# Nanobody recognition of an HNH endonuclease from Xanthomonadaceae

Target, the HNH endonuclease: MSLDLALEISRDYKKQAFLRDEGRCRYCGLDFLHSLSAFWSYTADHIVAKSVGGRDILDNVVISCKACNEALCRAGHLLTFEDRLNYIASREADRTPIYQAWCDVLGRGG

Starting nanobody, numbered sequentially along its chain: DVQLQESGGGLVQAGGSLRLSCAASGSLLDFVKVGWWRQAPGKEREFVARIDSDGFKLLADSVKGRFTISIDSAENTLALQMNRLKPEDTAVYYCFADGYGTYWGQGTQVTVSS

Here is the predicted structure of the unmutated complex.
């Protein structure tokens, strides 16, 4: 890790979260380093939202894709990581059949 | 229809280990996701771990570093190795497989005494 990047990480809890979470969405596993487009899609998700007293600290932030962040925002009232993870995991089961059908149609392994 | 059957549950002291297995009647590698949920008495089911079709493994924070999930493709079994067990891990553990539908096993009891 370059010295310049190490200094930036030491000063930025969101970069610390990216390193901790290994560059993947903590809720769905999307790999933000598989492409540049994926990299630009990451967000820092506040487990307890700032609007209800959540702090800008590493322990209150996980790296998330925009889709998971938006779904959790719309769900509301999920104030622990485990509740948020459970919600996303259950929603993925609802969408898995559609995903698999598209993989079949387009000749891609699911 | 896919049949899933868990085994390996039991009573264990805190700090101990257990290995759960899930045998499947269809190929586990044909599913989009296979994994484990658990349910403690009086609580809703809680996500534990899964393996995606590309091999990526996702674990809940409460078990990360203690639990390991794997597929034995030769035996067509899904395993959950549970180390450094805590009383809070006490639950019925359910194997699941997601694809064109969601399939669940009947569950295996894990009890961790303090």
């Amino acid at each position: 890790m370059s010295l310049d990047l190490a200094l930036e990480i030491s000063r930025d809890y969101k970069k610390q979260a990216f390193l901790r979470d290994e560059g993947r969405c903590r809720y769905c596993g999307l790999d933000f380093l598989h492409s540049l487009s994926a990299f630009w899609s990451y967000t820092a998700d506040h487990i307890v939202a700032k609007s209800v007293g959540g702090r800008d600290i590493l322990d209150n932030v996980v790296i998330s894709c925009k889709a998971c962040n938006e779904a959790l925002c719309r769900a509301g009232h999920l104030l622990t990581f485990e509740d948020r993870l459970n919600y996303i995991a259950s929603r993925e089961a609802d969408r898995t059949p559609i995903y698999q059908a598209w993989c079949d149609v387009l000749g891609r392994g699911g | 229809d896919v049949q899933l059957q868990e085994s390996g549950g039991g009573l264990v002291q805190a700090g101990g280990s257990l290995r759960l297995s899930c045998a499947a009647s269809g190929s586990l590698l044909d599913f989009v996701k296979v994994g484990w949920w658990r349910q403690a008495p009086g609580k809703e089911r809680e996500f534990v771990a899964r393996i995606d079709s590309d091999g990526f493994k996702l674990l809940a924070d409460s078990v990360k570093g203690r639990f390991t999930i794997s597929i034995d493709s030769a035996e067509n079994t899904l395993a959950l190795q549970m180390n450094r067990l805590k009383p809070e891990d006490t639950a019925v553990y359910y194997c699941f497989a997601d694809g064109y539908g969601t399939y669940w096993g009947q569950g295996t009891q894990v009890t961790v005494s303090s």

All structures and binding outcomes here are computational predictions, and none has been measured.

## V32S

The binder's V32, in CDR1, packs against the target's helical residues T96, Y99 and Q100. V32S leaves the predicted hold on the target looser than that of the starting design, which remains the incumbent. The candidate has no reliable docked structure. Serine is probably too small to cover the surface that valine occupies.

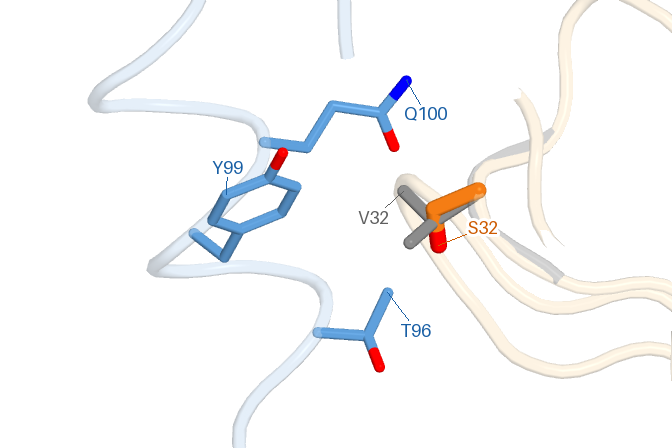
V32S is overlaid on the earlier pose beside target T96, Y99 and Q100, with the old side chain gray, the new one orange and target residues blue. These views use one predicted model apiece and draw its polar contacts as dashes; only those that persist from model to model count as bonds in the text.

## V32T + D98E + G99W

V32 changes along with two CDR3 residues: D98, which rests on target A93, and G99, which grazes target T96, P97 and Q100. For this candidate, computed affinity declines, and the incumbent stays. Its placement is uncertain. Tryptophan may crowd the helix, but the three effects cannot be separated.

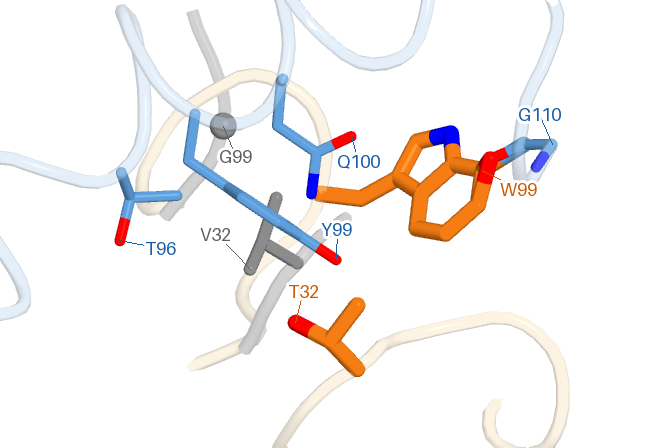
V32T and G99W are shown with target T96, Y99, Q100 and G110.

## L59G + G99I + Y100F

The backbone of L59, in CDR2, hydrogen-bonds to target R26, and G99 skims the helix. The binder's Y100, in CDR3, packs on target Q100 and hydrogen-bonds to it and to D104. With these substitutions, the binder is predicted to hold the target less firmly, and they are dropped. No clear pose emerges. Moving glycines could alter the shape of both loops, though no single cause is isolated.

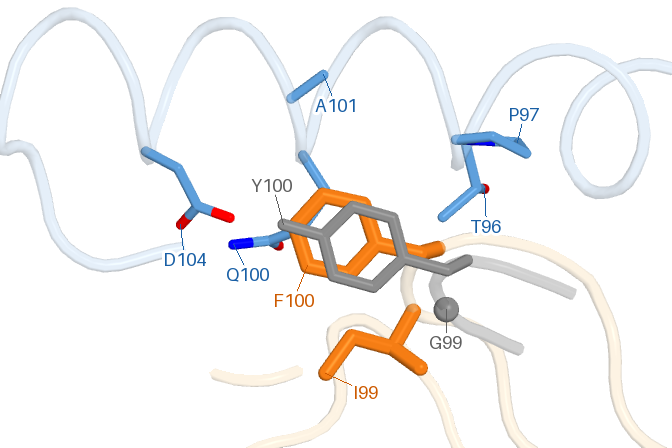
Y100F and G99I are shown with target T96, P97, Q100, A101 and D104.

## F56L

F56, in CDR2, lies against R24 and G29 in a target loop. With F56L, the binder is expected to bind less tightly, so phenylalanine stays. The modelled complex is unreliable. A flat ring plausibly suits an arginine side chain and an exposed glycine backbone better than branched leucine does.

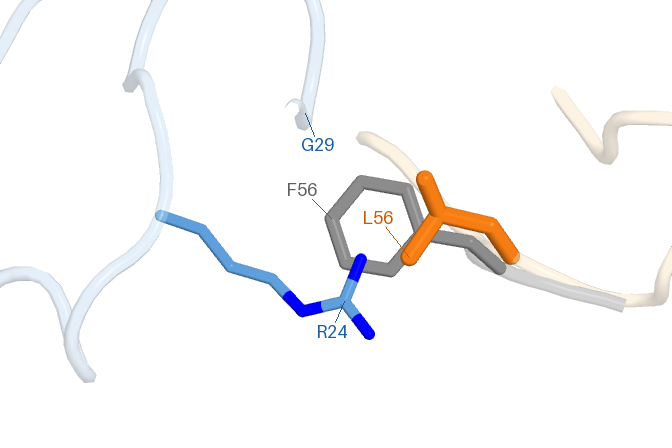
F56L is overlaid on the earlier pose near target R24 and G29.

## Y100K

Lysine replaces the tyrosine that meets target Q100 and D104. Evaluated against the target, Y100K shows a predicted loss in affinity and is set aside. It finds no convincing binding position. Although lysine could in principle pair with D104, the ring's packing surface seems to matter more.

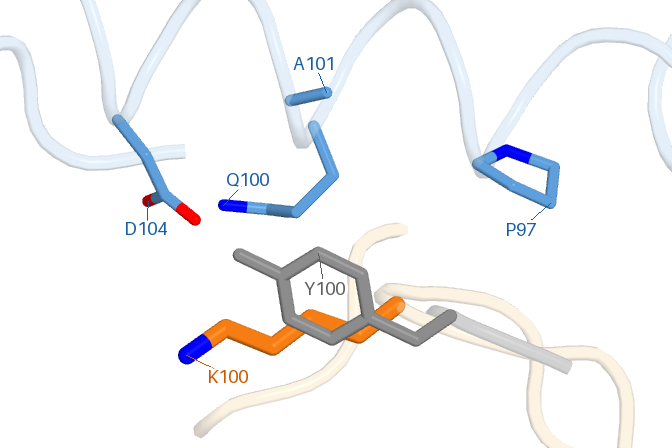
Y100K is shown with target P97, Q100, A101 and D104.

## S53K

S53, in CDR2, hydrogen-bonds to the backbone of the target's terminal G110. S53K yields a binder predicted to grip the target more firmly, and it becomes the incumbent. Lysine packs against G110 in place of the hydrogen bond, while the binder's V32 loses touch with target Q100. This exchange of contacts does not clearly explain the gain.

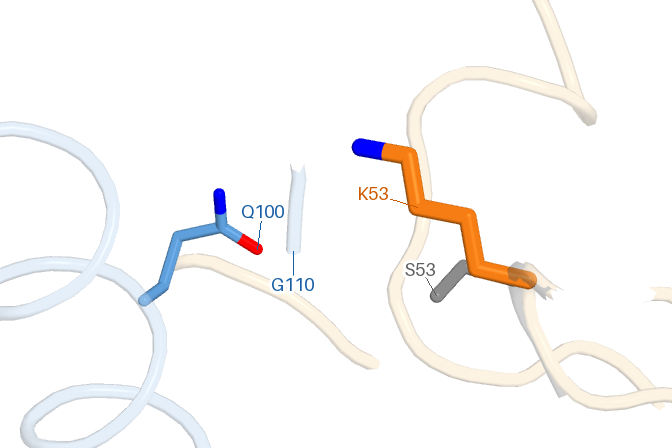
S53K is shown with target Q100 and G110.

## L58W + G99W + Y100T

In the new incumbent, L58 of CDR2 packs on target C28, G99 brushes target T96 and P97, and Y100 lies against target Q100 and D104. The substitutions leave the predicted hold far looser and are discarded. No dependable arrangement is found. Crowding by either tryptophan or loss of the tyrosine ring could be responsible.

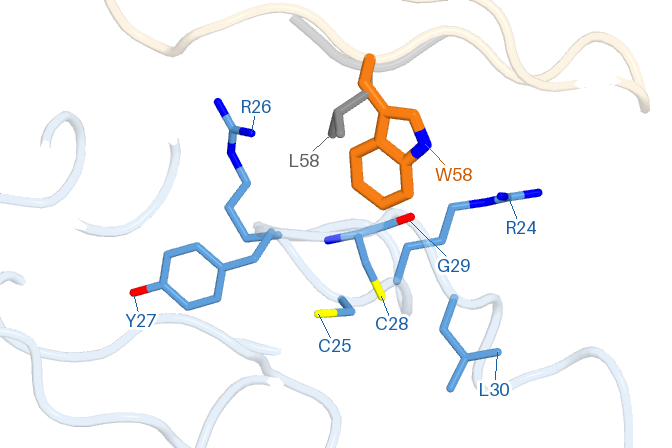
L58W is overlaid on the earlier pose beside the target loop from R24 to L30.

## V32N + D52I + D98H

V32 packs on target T96 and Y99, and D52 in CDR2 lightly touches target C28. D98 contacts target A93 and now hydrogen-bonds to T96. For this candidate, computed affinity falls steeply, and the incumbent stands. With the docking unresolved, the loss cannot be assigned to any one substitution.

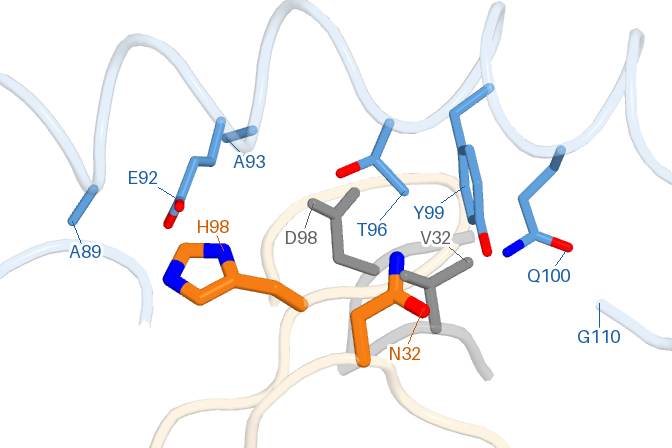
V32N and D98H are shown with target E92, A93, T96, Y99 and G110.

## L58N

Here the leucine against target C28 changes alone. With L58N, the binder is predicted to hold the target much less firmly, so leucine is retained. The candidate has no well-defined pose. Asparagine is similar in size but polar, which suggests that this contact depends on a nonpolar surface.

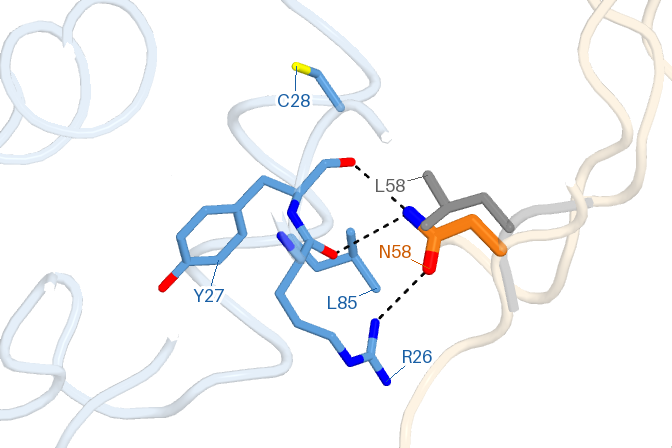
L58N is shown with target R26, Y27, C28 and L85.

## D98Y

D98 packs on target A93 and T96 and hydrogen-bonds to the latter. With D98Y, the binder is expected to bind more tightly, and this candidate becomes the incumbent. Tyrosine spreads across target E92, A93 and T96, and the binder's T102 gains contact with A93. Both D98's hydrogen bond and one from the binder's K33 to T96 disappear. Broader packing probably outweighs them, and removing a negative charge near E92 may also help.

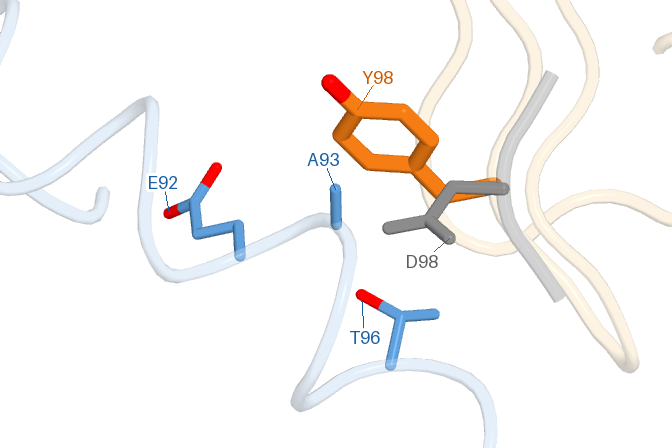
D98Y is shown with target E92, A93 and T96.

## Y100F

Y100 packs on target Q100 and D104 and hydrogen-bonds to D104. Tested alone, Y100F brings essentially no change in predicted affinity, and the incumbent keeps tyrosine. Phenylalanine preserves the packing, loses the bond to D104 and makes a backbone hydrogen bond to Q100. The ring thus appears more important than its hydroxyl.

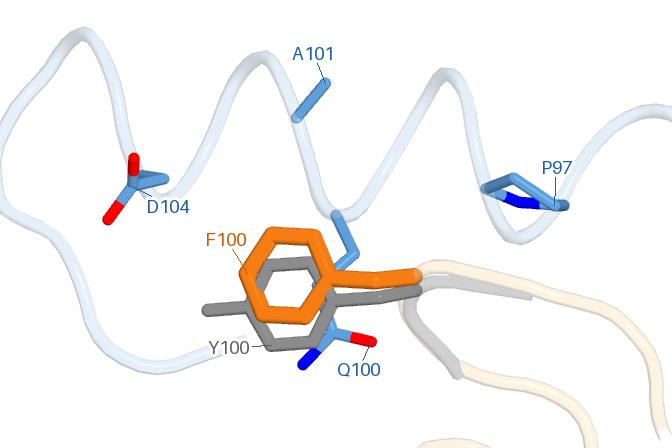
Y100F is shown with target P97, Q100, A101 and D104.

## V32N + D54S + G99S

V32 rests on target T96 and Y99, D54 in CDR2 forms a salt bridge with target R24, and G99 grazes the helix. The combination yields a binder predicted to grip more firmly, and all three substitutions enter the incumbent.

N32 keeps valine's packing and adds a hydrogen bond to the backbone of target G110. S54 makes no lasting contact, S99 remains peripheral, and L58 regains contact with target C28. The new hydrogen bond is an appealing explanation but is not isolated, and V32N also appeared in an earlier candidate that fared poorly.

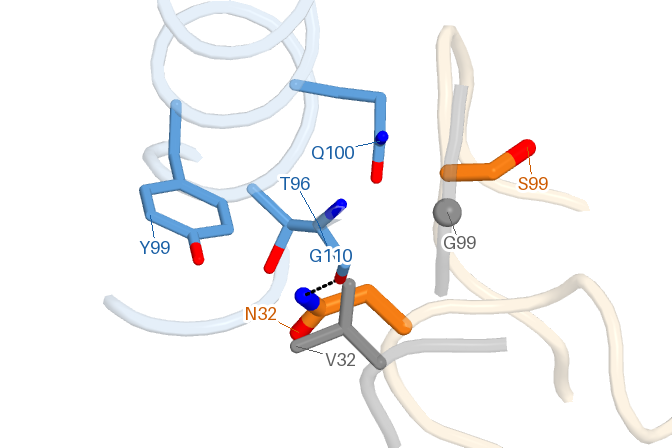
V32N and G99S are shown with target T96, Y99, Q100 and G110.

## N32V + Y98Q + S99G

N32, bonded to target G110, and the peripheral S99 revert, while glutamine replaces the tyrosine spanning target E92, A93 and T96. These substitutions leave the modelled hold far looser, and none is kept. V32 still packs but lacks the hydrogen bond, and Q98 reaches only A93. The binder's W37 also loses target S90, and its T102 loses A93. Thinner packing along the helix probably contributes, though the reversions may share the cost.

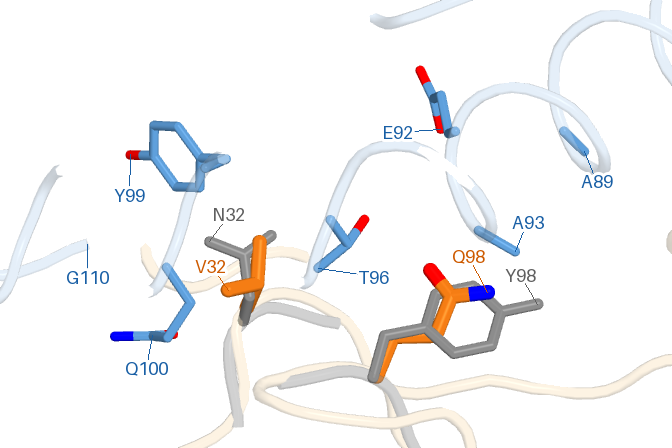
N32V and Y98Q are shown with target E92, A93, T96, Y99 and G110.

## T102K

T102, in CDR3, packs on target A93. For T102K, computed affinity holds about steady, so threonine stays. Lysine keeps that contact and adds a salt bridge to target D94, while the binder's Y98 loses contact with E92. The changes may offset each other, or an exposed salt bridge may simply be worth little in water.

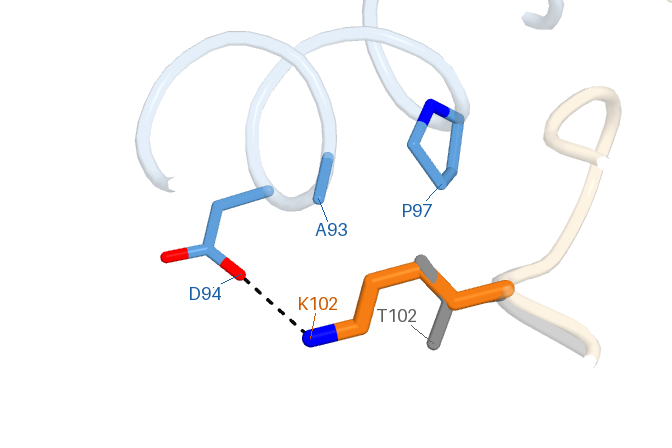
T102K is shown with target A93, D94 and P97.

## K53S

K53, which packs on target G110, returns to serine. With K53S, the binder is predicted to hold the target about as firmly, and the incumbent is unchanged. Serine makes only glancing contact with G110. Lysine's earlier advantage evidently depends on context, perhaps fading now that N32 engages the same residue.

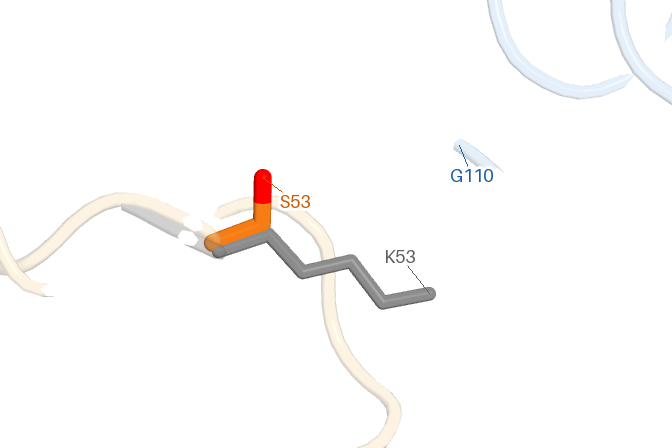
K53S is shown with target G110.

## K33L + F56M + Y100T

K33, in CDR1, packs on target E92, F56 covers target R24 and G29, and Y100 meets target Q100 and D104. With these substitutions, the binder is expected to bind much less tightly, and they are rejected. No trustworthy complex is obtained. Losing both rings fits the earlier results at those positions, but the contribution of K33L is unknown.

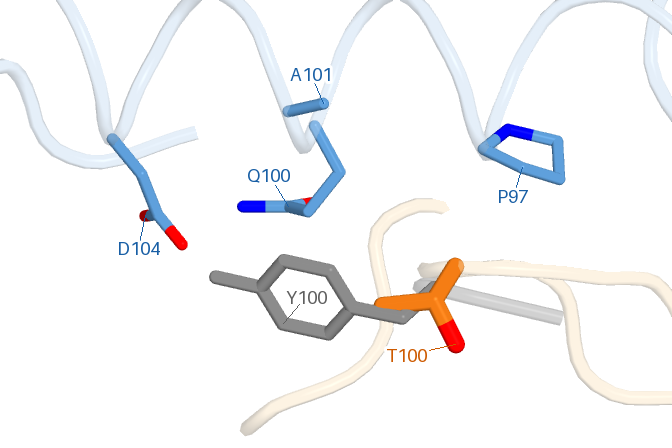
Y100T is overlaid on the earlier pose near target P97, Q100, A101 and D104.

## Y98G

This substitution removes the side chain lying across target E92, A93 and T96. Y98G shows a large predicted loss in affinity, so tyrosine remains. The candidate cannot be placed with confidence. Glycine presumably leaves the helix uncovered and may also make CDR3 more flexible.

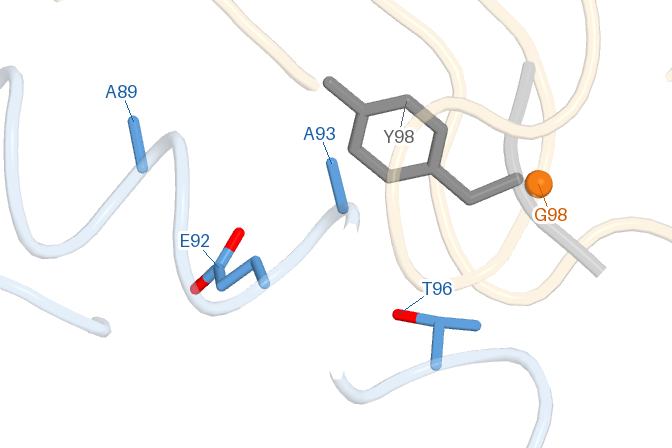
Y98G is overlaid on the earlier pose near target A89, E92, A93 and T96.

## R50G + S99T + Y100G

R50, in CDR2, links two parts of the target through a hydrogen bond to the C28 backbone and a salt bridge with E92. S99 skirts the helix, and Y100 packs on target Q100 and D104. The combination yields a binder predicted to grip far less firmly, and the incumbent stands. Its binding mode is undetermined. Removing either large side chain could account for the loss.

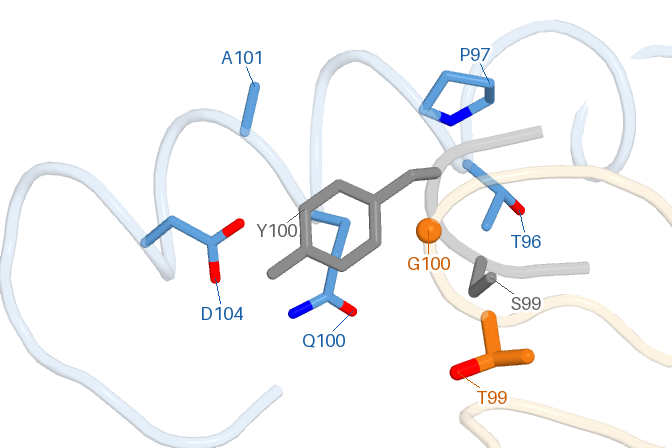
Y100G and S99T are shown with target T96, P97, Q100, A101 and D104.

## The resulting design

The best design carries V32N + S53K + D54S + D98Y + G99S. It is predicted to bind far better than the starting nanobody, with moderate confidence in the modelled interface.

Final sequence: DVQLQESGGGLVQAGGSLRLSCAASGSLLDFNKVGWWRQAPGKEREFVARIDKSGFKLLADSVKGRFTISIDSAENTLALQMNRLKPEDTAVYYCFAYSYGTYWGQGTQVTVSS

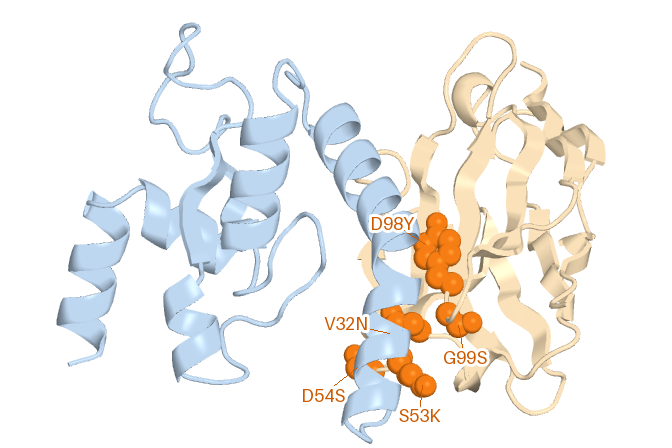
The final complex shows the target in pale blue and the binder in pale orange, with side chains that differ from the start as orange spheres.

## What the target asks of a binder

The predictions favor broad packing along the target's helical surface. Binder position 98 does best with tyrosine over E92, A93 and T96, and position 100 with a ring, tyrosine or phenylalanine, against Q100 and D104. Position 32 appears to need enough bulk to cover target T96 and Y99. Asparagine there also reaches G110, although its benefit is seen only in combination.

At the target loop, the predictions favor the binder's aromatic F56 against R24 and G29 and its nonpolar L58 against C28. The binder's R50 bridges loop and helix, while framework residues W37 and F47 pack on the helix and D61 pairs with target R26. These contacts persist in the final model, but none is tested alone.

Added positive charge at binder positions 53 and 102 offers no consistent predicted advantage. The changes to avoid are serine at 32, a polar residue at 58, and loss of the rings at 56, 98 or 100. Bulky residues at 99 also merit caution, since every combination containing one is predicted to weaken binding.